# Nanobody substitutions against a gammaproteobacterial plasmid stabilization protein

Target, a plasmid stabilization protein: MRMIKTRFYIQQLQMILKYIALDNPYAALGFEKELQAKLNLVLTQPYLCRASRYMDDPSYRDLIHQGYTLIYKIHKDHLLLLDIFKWQVR

Starting nanobody (VHH): EVQLVESGGGLVQPGGSLRLSCAASGFTFSSYSMHWVRQAPGKGLEWIGRINTDGTTLYAPSLKSLVTISRDNSKNTLYLQMNSLRAEDTATYYCVRFSTDEEAERFRHWGQGTTVTVSS

Predicted structure:
């Protein structure tokens, strides 16, 4: 199963990494590395995460990472990464 | 082009009520779930709730008794009714639409927001 990242998702992730790096560049590297490890697990178990609270269709899932919500959709041959964001930033 | 325009904000006394509107255009409004989100000054974004295409709702637990989301598909308008307003409800309120994977490169749409100030 392949993972496909949209340009919108990539742009959101880059903004998040920049925000984290302003506080601590090593935290930004850790965030990205740990997220990739979670995404690798999801590739093997696509339904592990709960159905998205933001979409009616259960093929959309929410991956929670350090308070961020990553929305992905399960397709037959791939996972599509659509968005990453956080409500209520401290 | 997708457009969302919030209105109905203003100054209100504690204990008061207010109804916000979100005028939608540029898409088939009745085919999308809609969300309300707010941002208090100096704080992060807080999800308030959603209304599905069939009219069913889901709310943040802390706000469930204080707010009601409704929609009028004939007017392409989303509403947020807020009751028993408190100072902590002071915020800019936004309506949000998520797209589907068919519009994945424009997945989130926001309005400009409408500001509610609760002050004695």
């Amino acid at each position: 199963m392949r993972m496909i990242k949209t340009r919108f998702y990539i742009q959101q992730l880059q903004m998040i990494l920049k925000y984290i790096a302003l506080d601590n560049p090593y935290a930004a590297l850790g965030f990205e590395k740990e997220l990739q490890a979670k995404l690798n697990l999801v590739l093997t178990q696509p339904y592990l995460c709960r159905a998205s609270r933001y979409m009616d269709d259960p093929s959309y899932r929410d991956l929670i990472h350090q308070g961020y919500t990553l929305i992905y959709k399960i397709h037959k041959d791939h996972l599509l990464l659509l968005d990453i964001f956080k409500w209520q930033v401290r | 082009e997708v457009q969302l325009v919030e209105s109905g904000g203003g100054l209100v006394q504690p204990g008061g009520s207010l109804r916000l509107s979100c005028a939608a255009s540029g898409f088939t409004f009745s085919s999308y779930s809609m969300h309300w989100v707010r941002q208090a000054p100096g704080k992060g974004l807080e999800w308030i709730g959603r209304i599905n295409t069939d009219g069913t709702t889901l709310y943040a637990p802390s706000l469930k008794s204080l707010v009601t989301i409704s929609r009028d598909n004939s007017k392409n308008t989303l509403y947020l009714q807020m009751n028993s307003l408190r100072a902590e409800d002071t915020a800019t309120y936004y309506c949000v639409r998520f797209s589907t994977d068919e519009e994945a490169e424009r997945f989130r749409h926001w309005g400009q927001g409408t500001t509610v100030t609760v002050s004695s």

The site spans a target sheet and its flanking helix and loops. The binder's CDR3 covers nonpolar target residues F8, M55, I71, L82 and F85 and pairs with the charged K73 and D83. CDR1 and CDR2 meet the target's R53–D56 loop, while the framework surrounds target W87.

Numbering is sequential along each chain, not an antibody scheme. All structures and outcomes here are computed predictions, not experimental findings.

## Step 1: F98V + D101E + F107R

Binder F98 lies against target Y54, M55, I71 and F85, and F107 against target F8, M55, I71, L82 and D83. D101 forms a salt bridge with target K73 and hydrogen bonds with Y60 and H75.

The modelled interaction gets much stronger, and this variant becomes the running best. V98 keeps only target M55, R107 only target F8, and E101 retains the salt bridge. In the framework, W47 and S62 gain backbone hydrogen bonds to target Q88 and R90, and W47 reaches target V89. Less aromatic bulk in CDR3 may let the framework settle closer, though no single substitution can be credited.

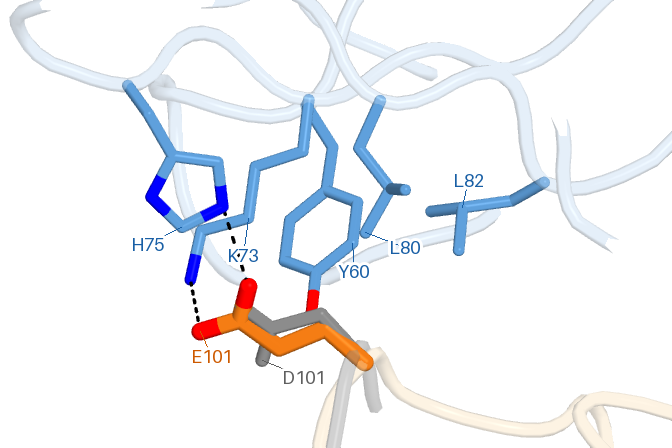
D101E beside target Y60, K73 and H75, with the old side chain gray, the new one orange and target residues blue. These views use one predicted model apiece and draw its polar contacts as dashes; some don't hold up in repeat predictions, and the text doesn't count them.

## Step 2: H35M + E101D

Binder H35 rests on target Y54 and hydrogen-bonds to its backbone, while E101 pairs with target K73. The variant comes out far behind in the prediction, with no reliable placement on the target. Methionine cannot reproduce histidine's hydrogen bond, which may contribute.

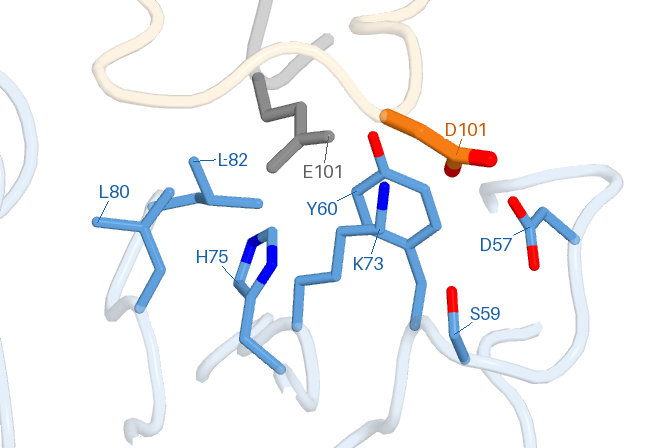
E101D, overlaid on the earlier pose, near target Y60, K73 and H75.

## Step 3: R50I + R106W + R108T

Binder R50 hydrogen-bonds to the backbone of target R53 and M55 and pairs with D56. R106 grazes target F8, and R108 contacts target F8, W87 and the acidic D83. Replacing these arginines is predicted to be very damaging, and the pose becomes uncertain. Losing the positive partners of target D56 and D83 is a plausible cause.

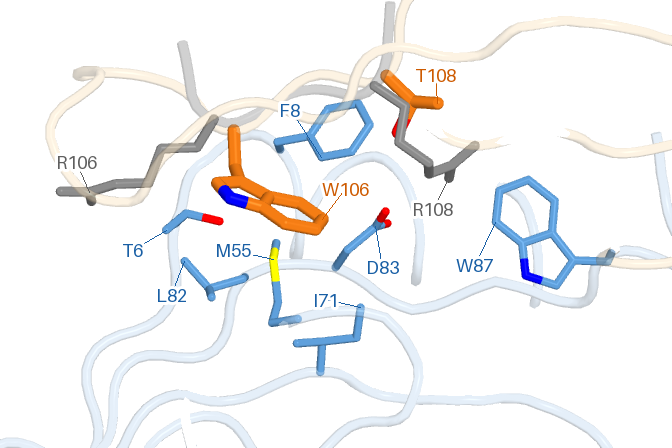
R106W and R108T near target F8, D83 and W87.

## Step 4: N52V + T100F

Binder N52 hydrogen-bonds to target D56, and T100 touches target M55. The modelled interaction gets much weaker. F100 reaches further, to target I71 and L82, but V52 hardly meets target D56, and binder H35 loses its bond to the target Y54 backbone. The added nonpolar contact apparently cannot offset the lost hydrogen bonds.

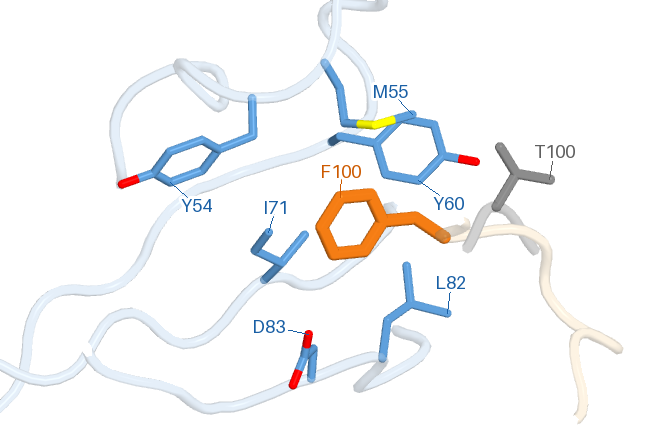
T100F with target M55, I71 and L82.

## Step 5: N52Y + R106S

Binder N52 offers its amide to target D56, while R106 only brushes target F8. In the prediction, this pair falls far behind and yields no dependable pose. Tyrosine may be too bulky beside target D56, although its effect is not isolated.

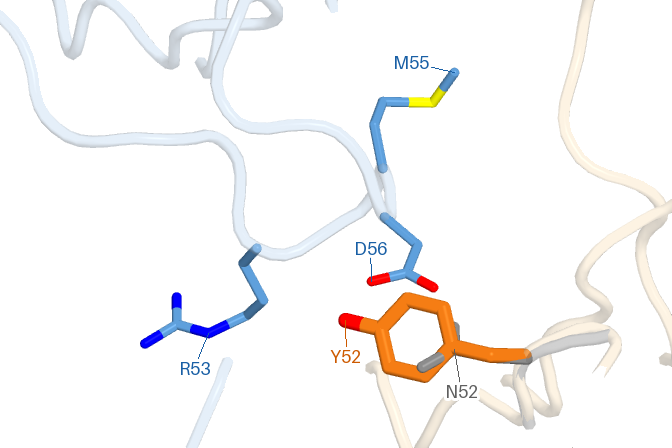
N52Y, overlaid on the earlier pose, near target R53, M55 and D56.

## Step 6: H35I + R50F + R106Y

Binder H35 and R50 hold the backbone of target R53–M55, and R106 sits at the edge of target F8. The combination is predicted to be severely damaging. No clear pose emerges, perhaps because isoleucine and phenylalanine side chains cannot hydrogen-bond to that loop.

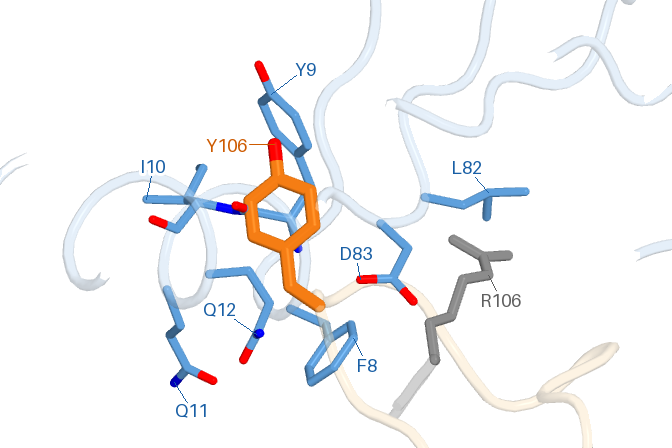
R106Y, overlaid on the earlier pose, near target F8, Q12 and D83.

## Step 7: H35Q + R50K + L58H

Binder H35 bonds to target Y54, R50 to target R53, M55 and D56, and L58 skims target R53. The variant comes out far behind in the prediction, its placement unresolved. Glutamine stays polar and lysine stays positive, so the loop may require the particular geometry of histidine and arginine. L58H could also contribute.

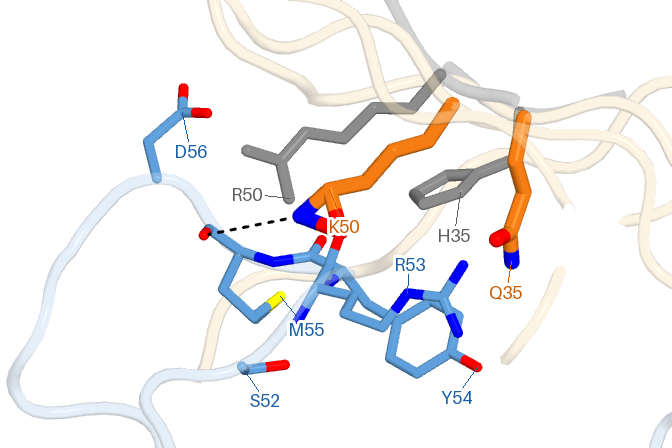
R50K and H35Q beside target R53, Y54, M55 and D56.

## Step 8: V98F + R107K

Binder V98 touches target M55, and R107 touches target F8. With these substitutions the modelled interaction gets far weaker. F98 contacts target Y54, I71, F85 and W87, and K107 stays on target F8, but the framework's step 1 gains at target Q88–R90 disappear. The larger ring may prop the framework away from that tail.

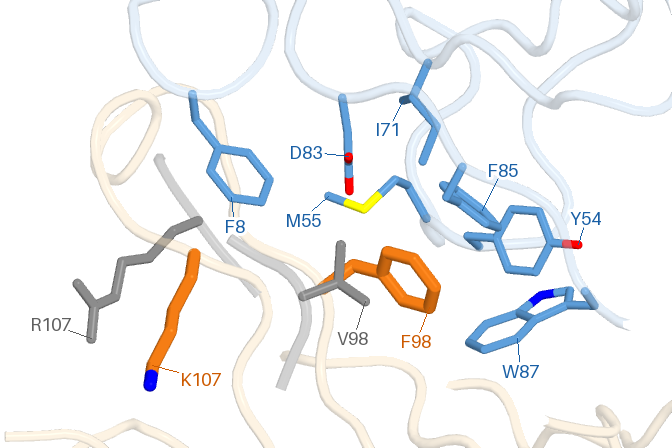
V98F and R107K among target F8, Y54, I71, F85 and W87.

## Step 9: R50W + R106N

Binder R50 engages the target loop's backbone and D56, whereas R106 scarcely reaches target F8. The pair is predicted to be highly damaging and leaves no trustworthy pose. The likelier cause is tryptophan, which lacks arginine's charge and flexible reach.

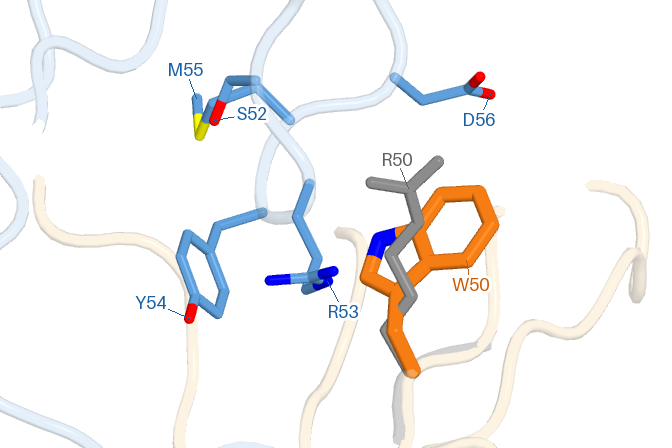
R50W, overlaid on the earlier pose, beside target R53, Y54 and D56.

## Step 10: R106G + R107F

Both binder arginines lie by target F8, R107 against it and R106 only marginally. This variant comes out ahead in the prediction and becomes the running best. G106 makes no lasting contact, while the restored F107 covers target F8, M55, L82 and D83. Binder R50 also picks up target Y54, and E102 target T6.

An aromatic ring probably suits this largely nonpolar patch better than arginine, and glycine may help the loop turn. F107R may therefore have been a passenger in step 1.

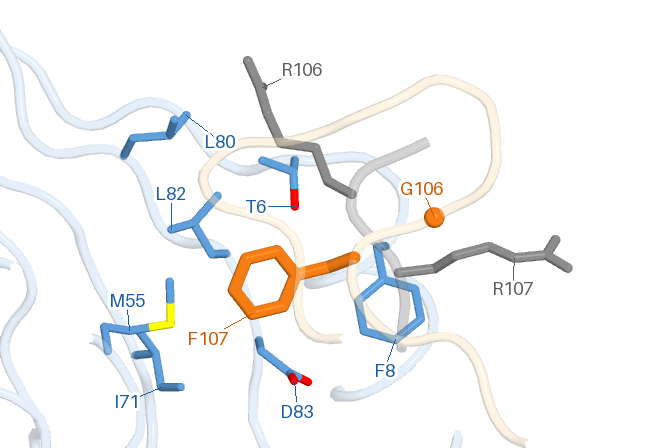
R107F and R106G with target F8, M55, L82 and D83.

## Step 11: V98F + S99F + T100S

Binder V98 and, faintly, S99 touch target M55, and the T100 backbone bonds to target Y60. The modelled interaction weakens greatly, and the pose shifts. F98 spreads over target Y54, M55, I71 and F85, and F99 over target F8, L82 and D83. S100 loses the bond to target Y60, and F107 leaves target M55. The rings may be competing for limited room.

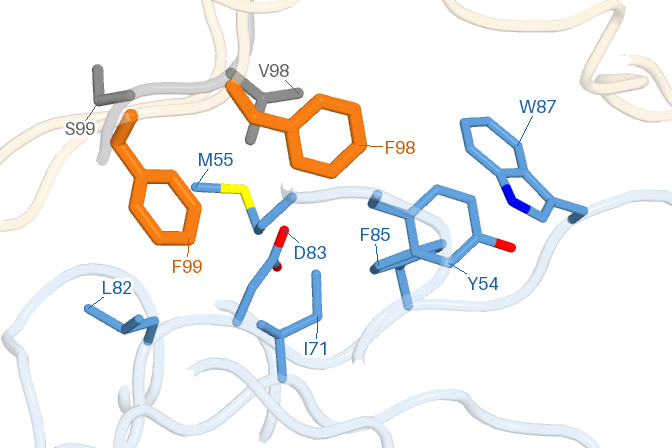
V98F and S99F among target Y54, M55, I71, L82 and F85.

## Step 12: N52D + F107Y + R108I

Binder N52 lies against target D56, F107 covers the patch around target F8, and R108 bonds to target Q12 and D83. Together the substitutions are predicted to be very damaging, with no settled pose. Aspartate may repel target D56, isoleucine cannot form a salt bridge, and tyrosine's hydroxyl may be awkward to bury.

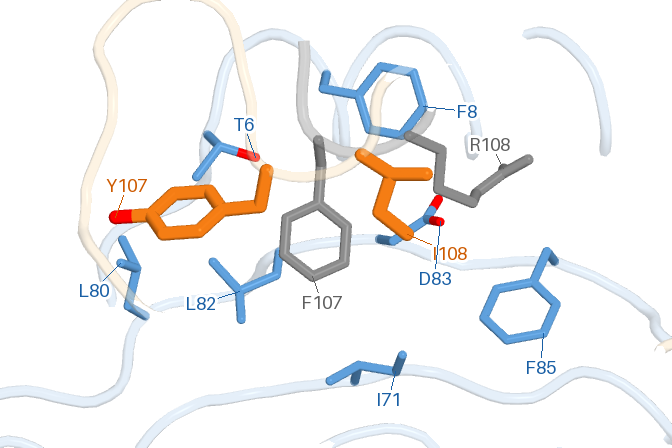
R108I and F107Y near target F8, L82 and D83.

## Step 13: T56S + V98F + E101D

Binder T56 has no regular target contact, V98 touches target M55, and E101 pairs with target K73. The prediction puts this variant far behind. Binder S56 stays free, while D101 keeps the salt bridge and adds target H75 and L80. F98 adds target Y54, I71 and W87, but binder W47 loses target Q88 and V89. As in step 8, bulk at position 98 may cost framework contact.

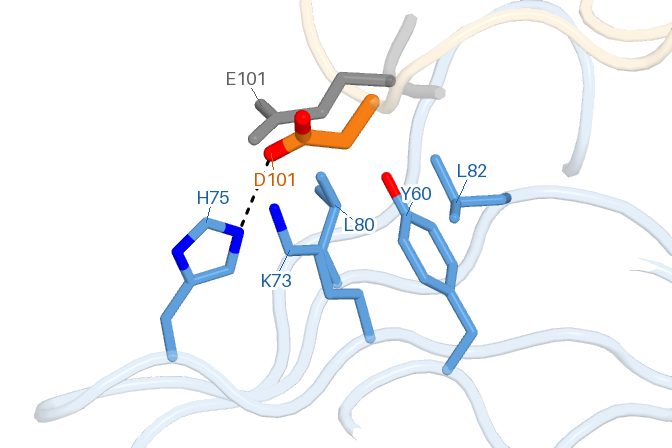
E101D with target K73, H75 and L80.

## Step 14: H35F + E102A

Binder H35 both rests on target Y54 and bonds to its backbone, and E102 touches target T6. A much weaker modelled interaction results, with no reliable pose. Phenylalanine keeps a ring but loses the polar nitrogens, suggesting that packing alone is insufficient here, though E102A may share responsibility.

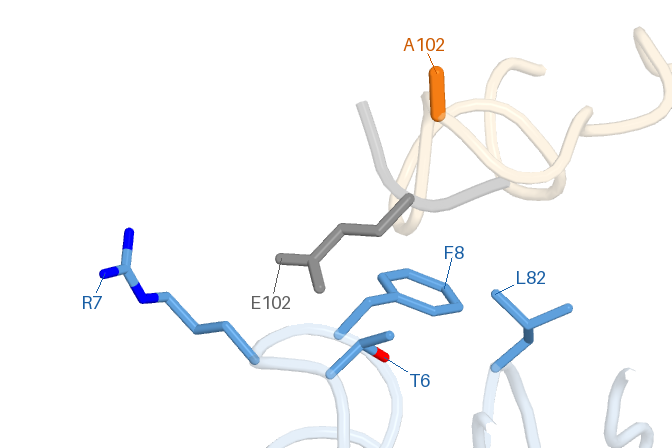
E102A, overlaid on the earlier pose, near target T6, R7 and F8.

## Step 15: S33G + T56D + E101D

Binder S33 grazes target D56, binder T56 has no stable partner, and E101 pairs with target K73. The variant trails the running best by a wide margin in the prediction. Binder G33 and D56 make no steady contacts, and D101 loses target K73, only brushing L82. Binder E46 and E102 also lose target Q88 and T6. The missing salt bridge may matter, but aspartate keeps it in step 13, so length alone does not explain the loss.

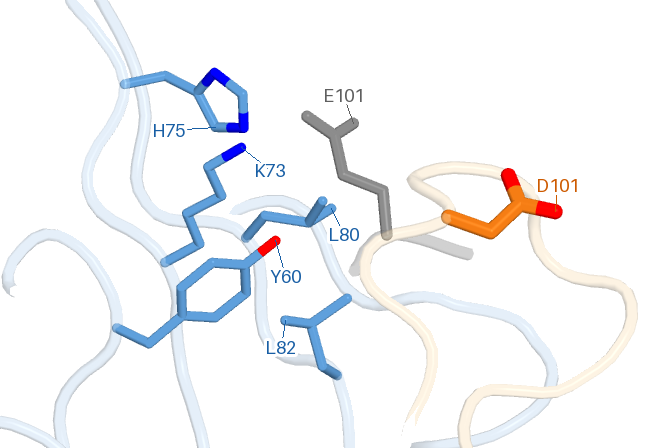
E101D with target K73, L80 and L82.

## Step 16: V98D + S99D

Binder V98 sits against target M55, which S99 only just reaches. These substitutions are predicted to be strongly damaging, and the placement is uncertain. Burying adjacent negative charges against methionine is probably costly.

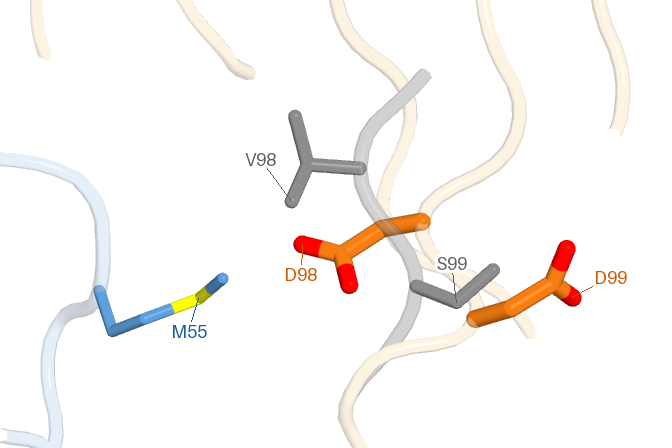
V98D and S99D beside target M55.

## The overall best design

The step 10 design is the overall best, far ahead of the start in the prediction. It carries F98V + D101E + R106G, with position 107 back to phenylalanine.

Final sequence: EVQLVESGGGLVQPGGSLRLSCAASGFTFSSYSMHWVRQAPGKGLEWIGRINTDGTTLYAPSLKSLVTISRDNSKNTLYLQMNSLRAEDTATYYCVRVSTEEEAEGFRHWGQGTTVTVSS

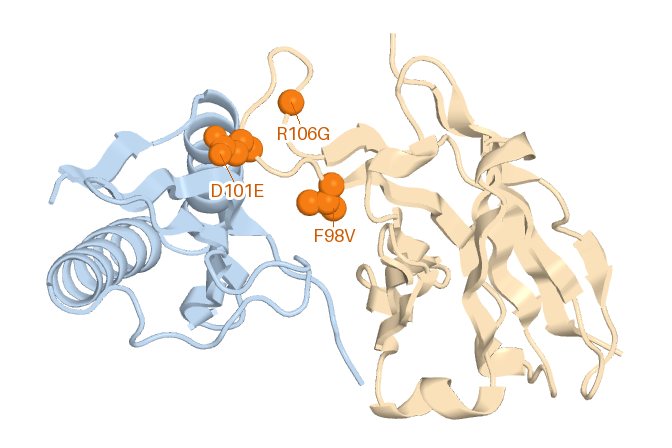
The final complex, with the target pale blue, the binder pale orange and side chains that differ from the start as orange spheres.

## What this target wants from a binder

Every step combines substitutions, so preferences at single positions are inferred.

At the target's R53–D56 loop, the predictions favor polar binder residues H35, R50 and N52. Every variant replacing any of them falls behind, even with similar chemistry.

On the nonpolar patch, they favor a compact hydrophobic V98 against target M55 and an aromatic F107, preceded by glycine, over target F8 and L82. Around it they favor complementary charges: binder E101 for target K73, and binder R108 for target D83.

The framework also carries the modelled interface, with binder V37, L45, W47 and W110 enclosing target W87, and binder E46, P61 and S62 meeting target R90.

The predictions argue against aromatic bulk at binder positions 98–100, acids facing target M55 and, less clearly, aspartate at binder position 101. Extra local packing is not favored when it comes with lost hydrogen bonds to the target's loop or tail.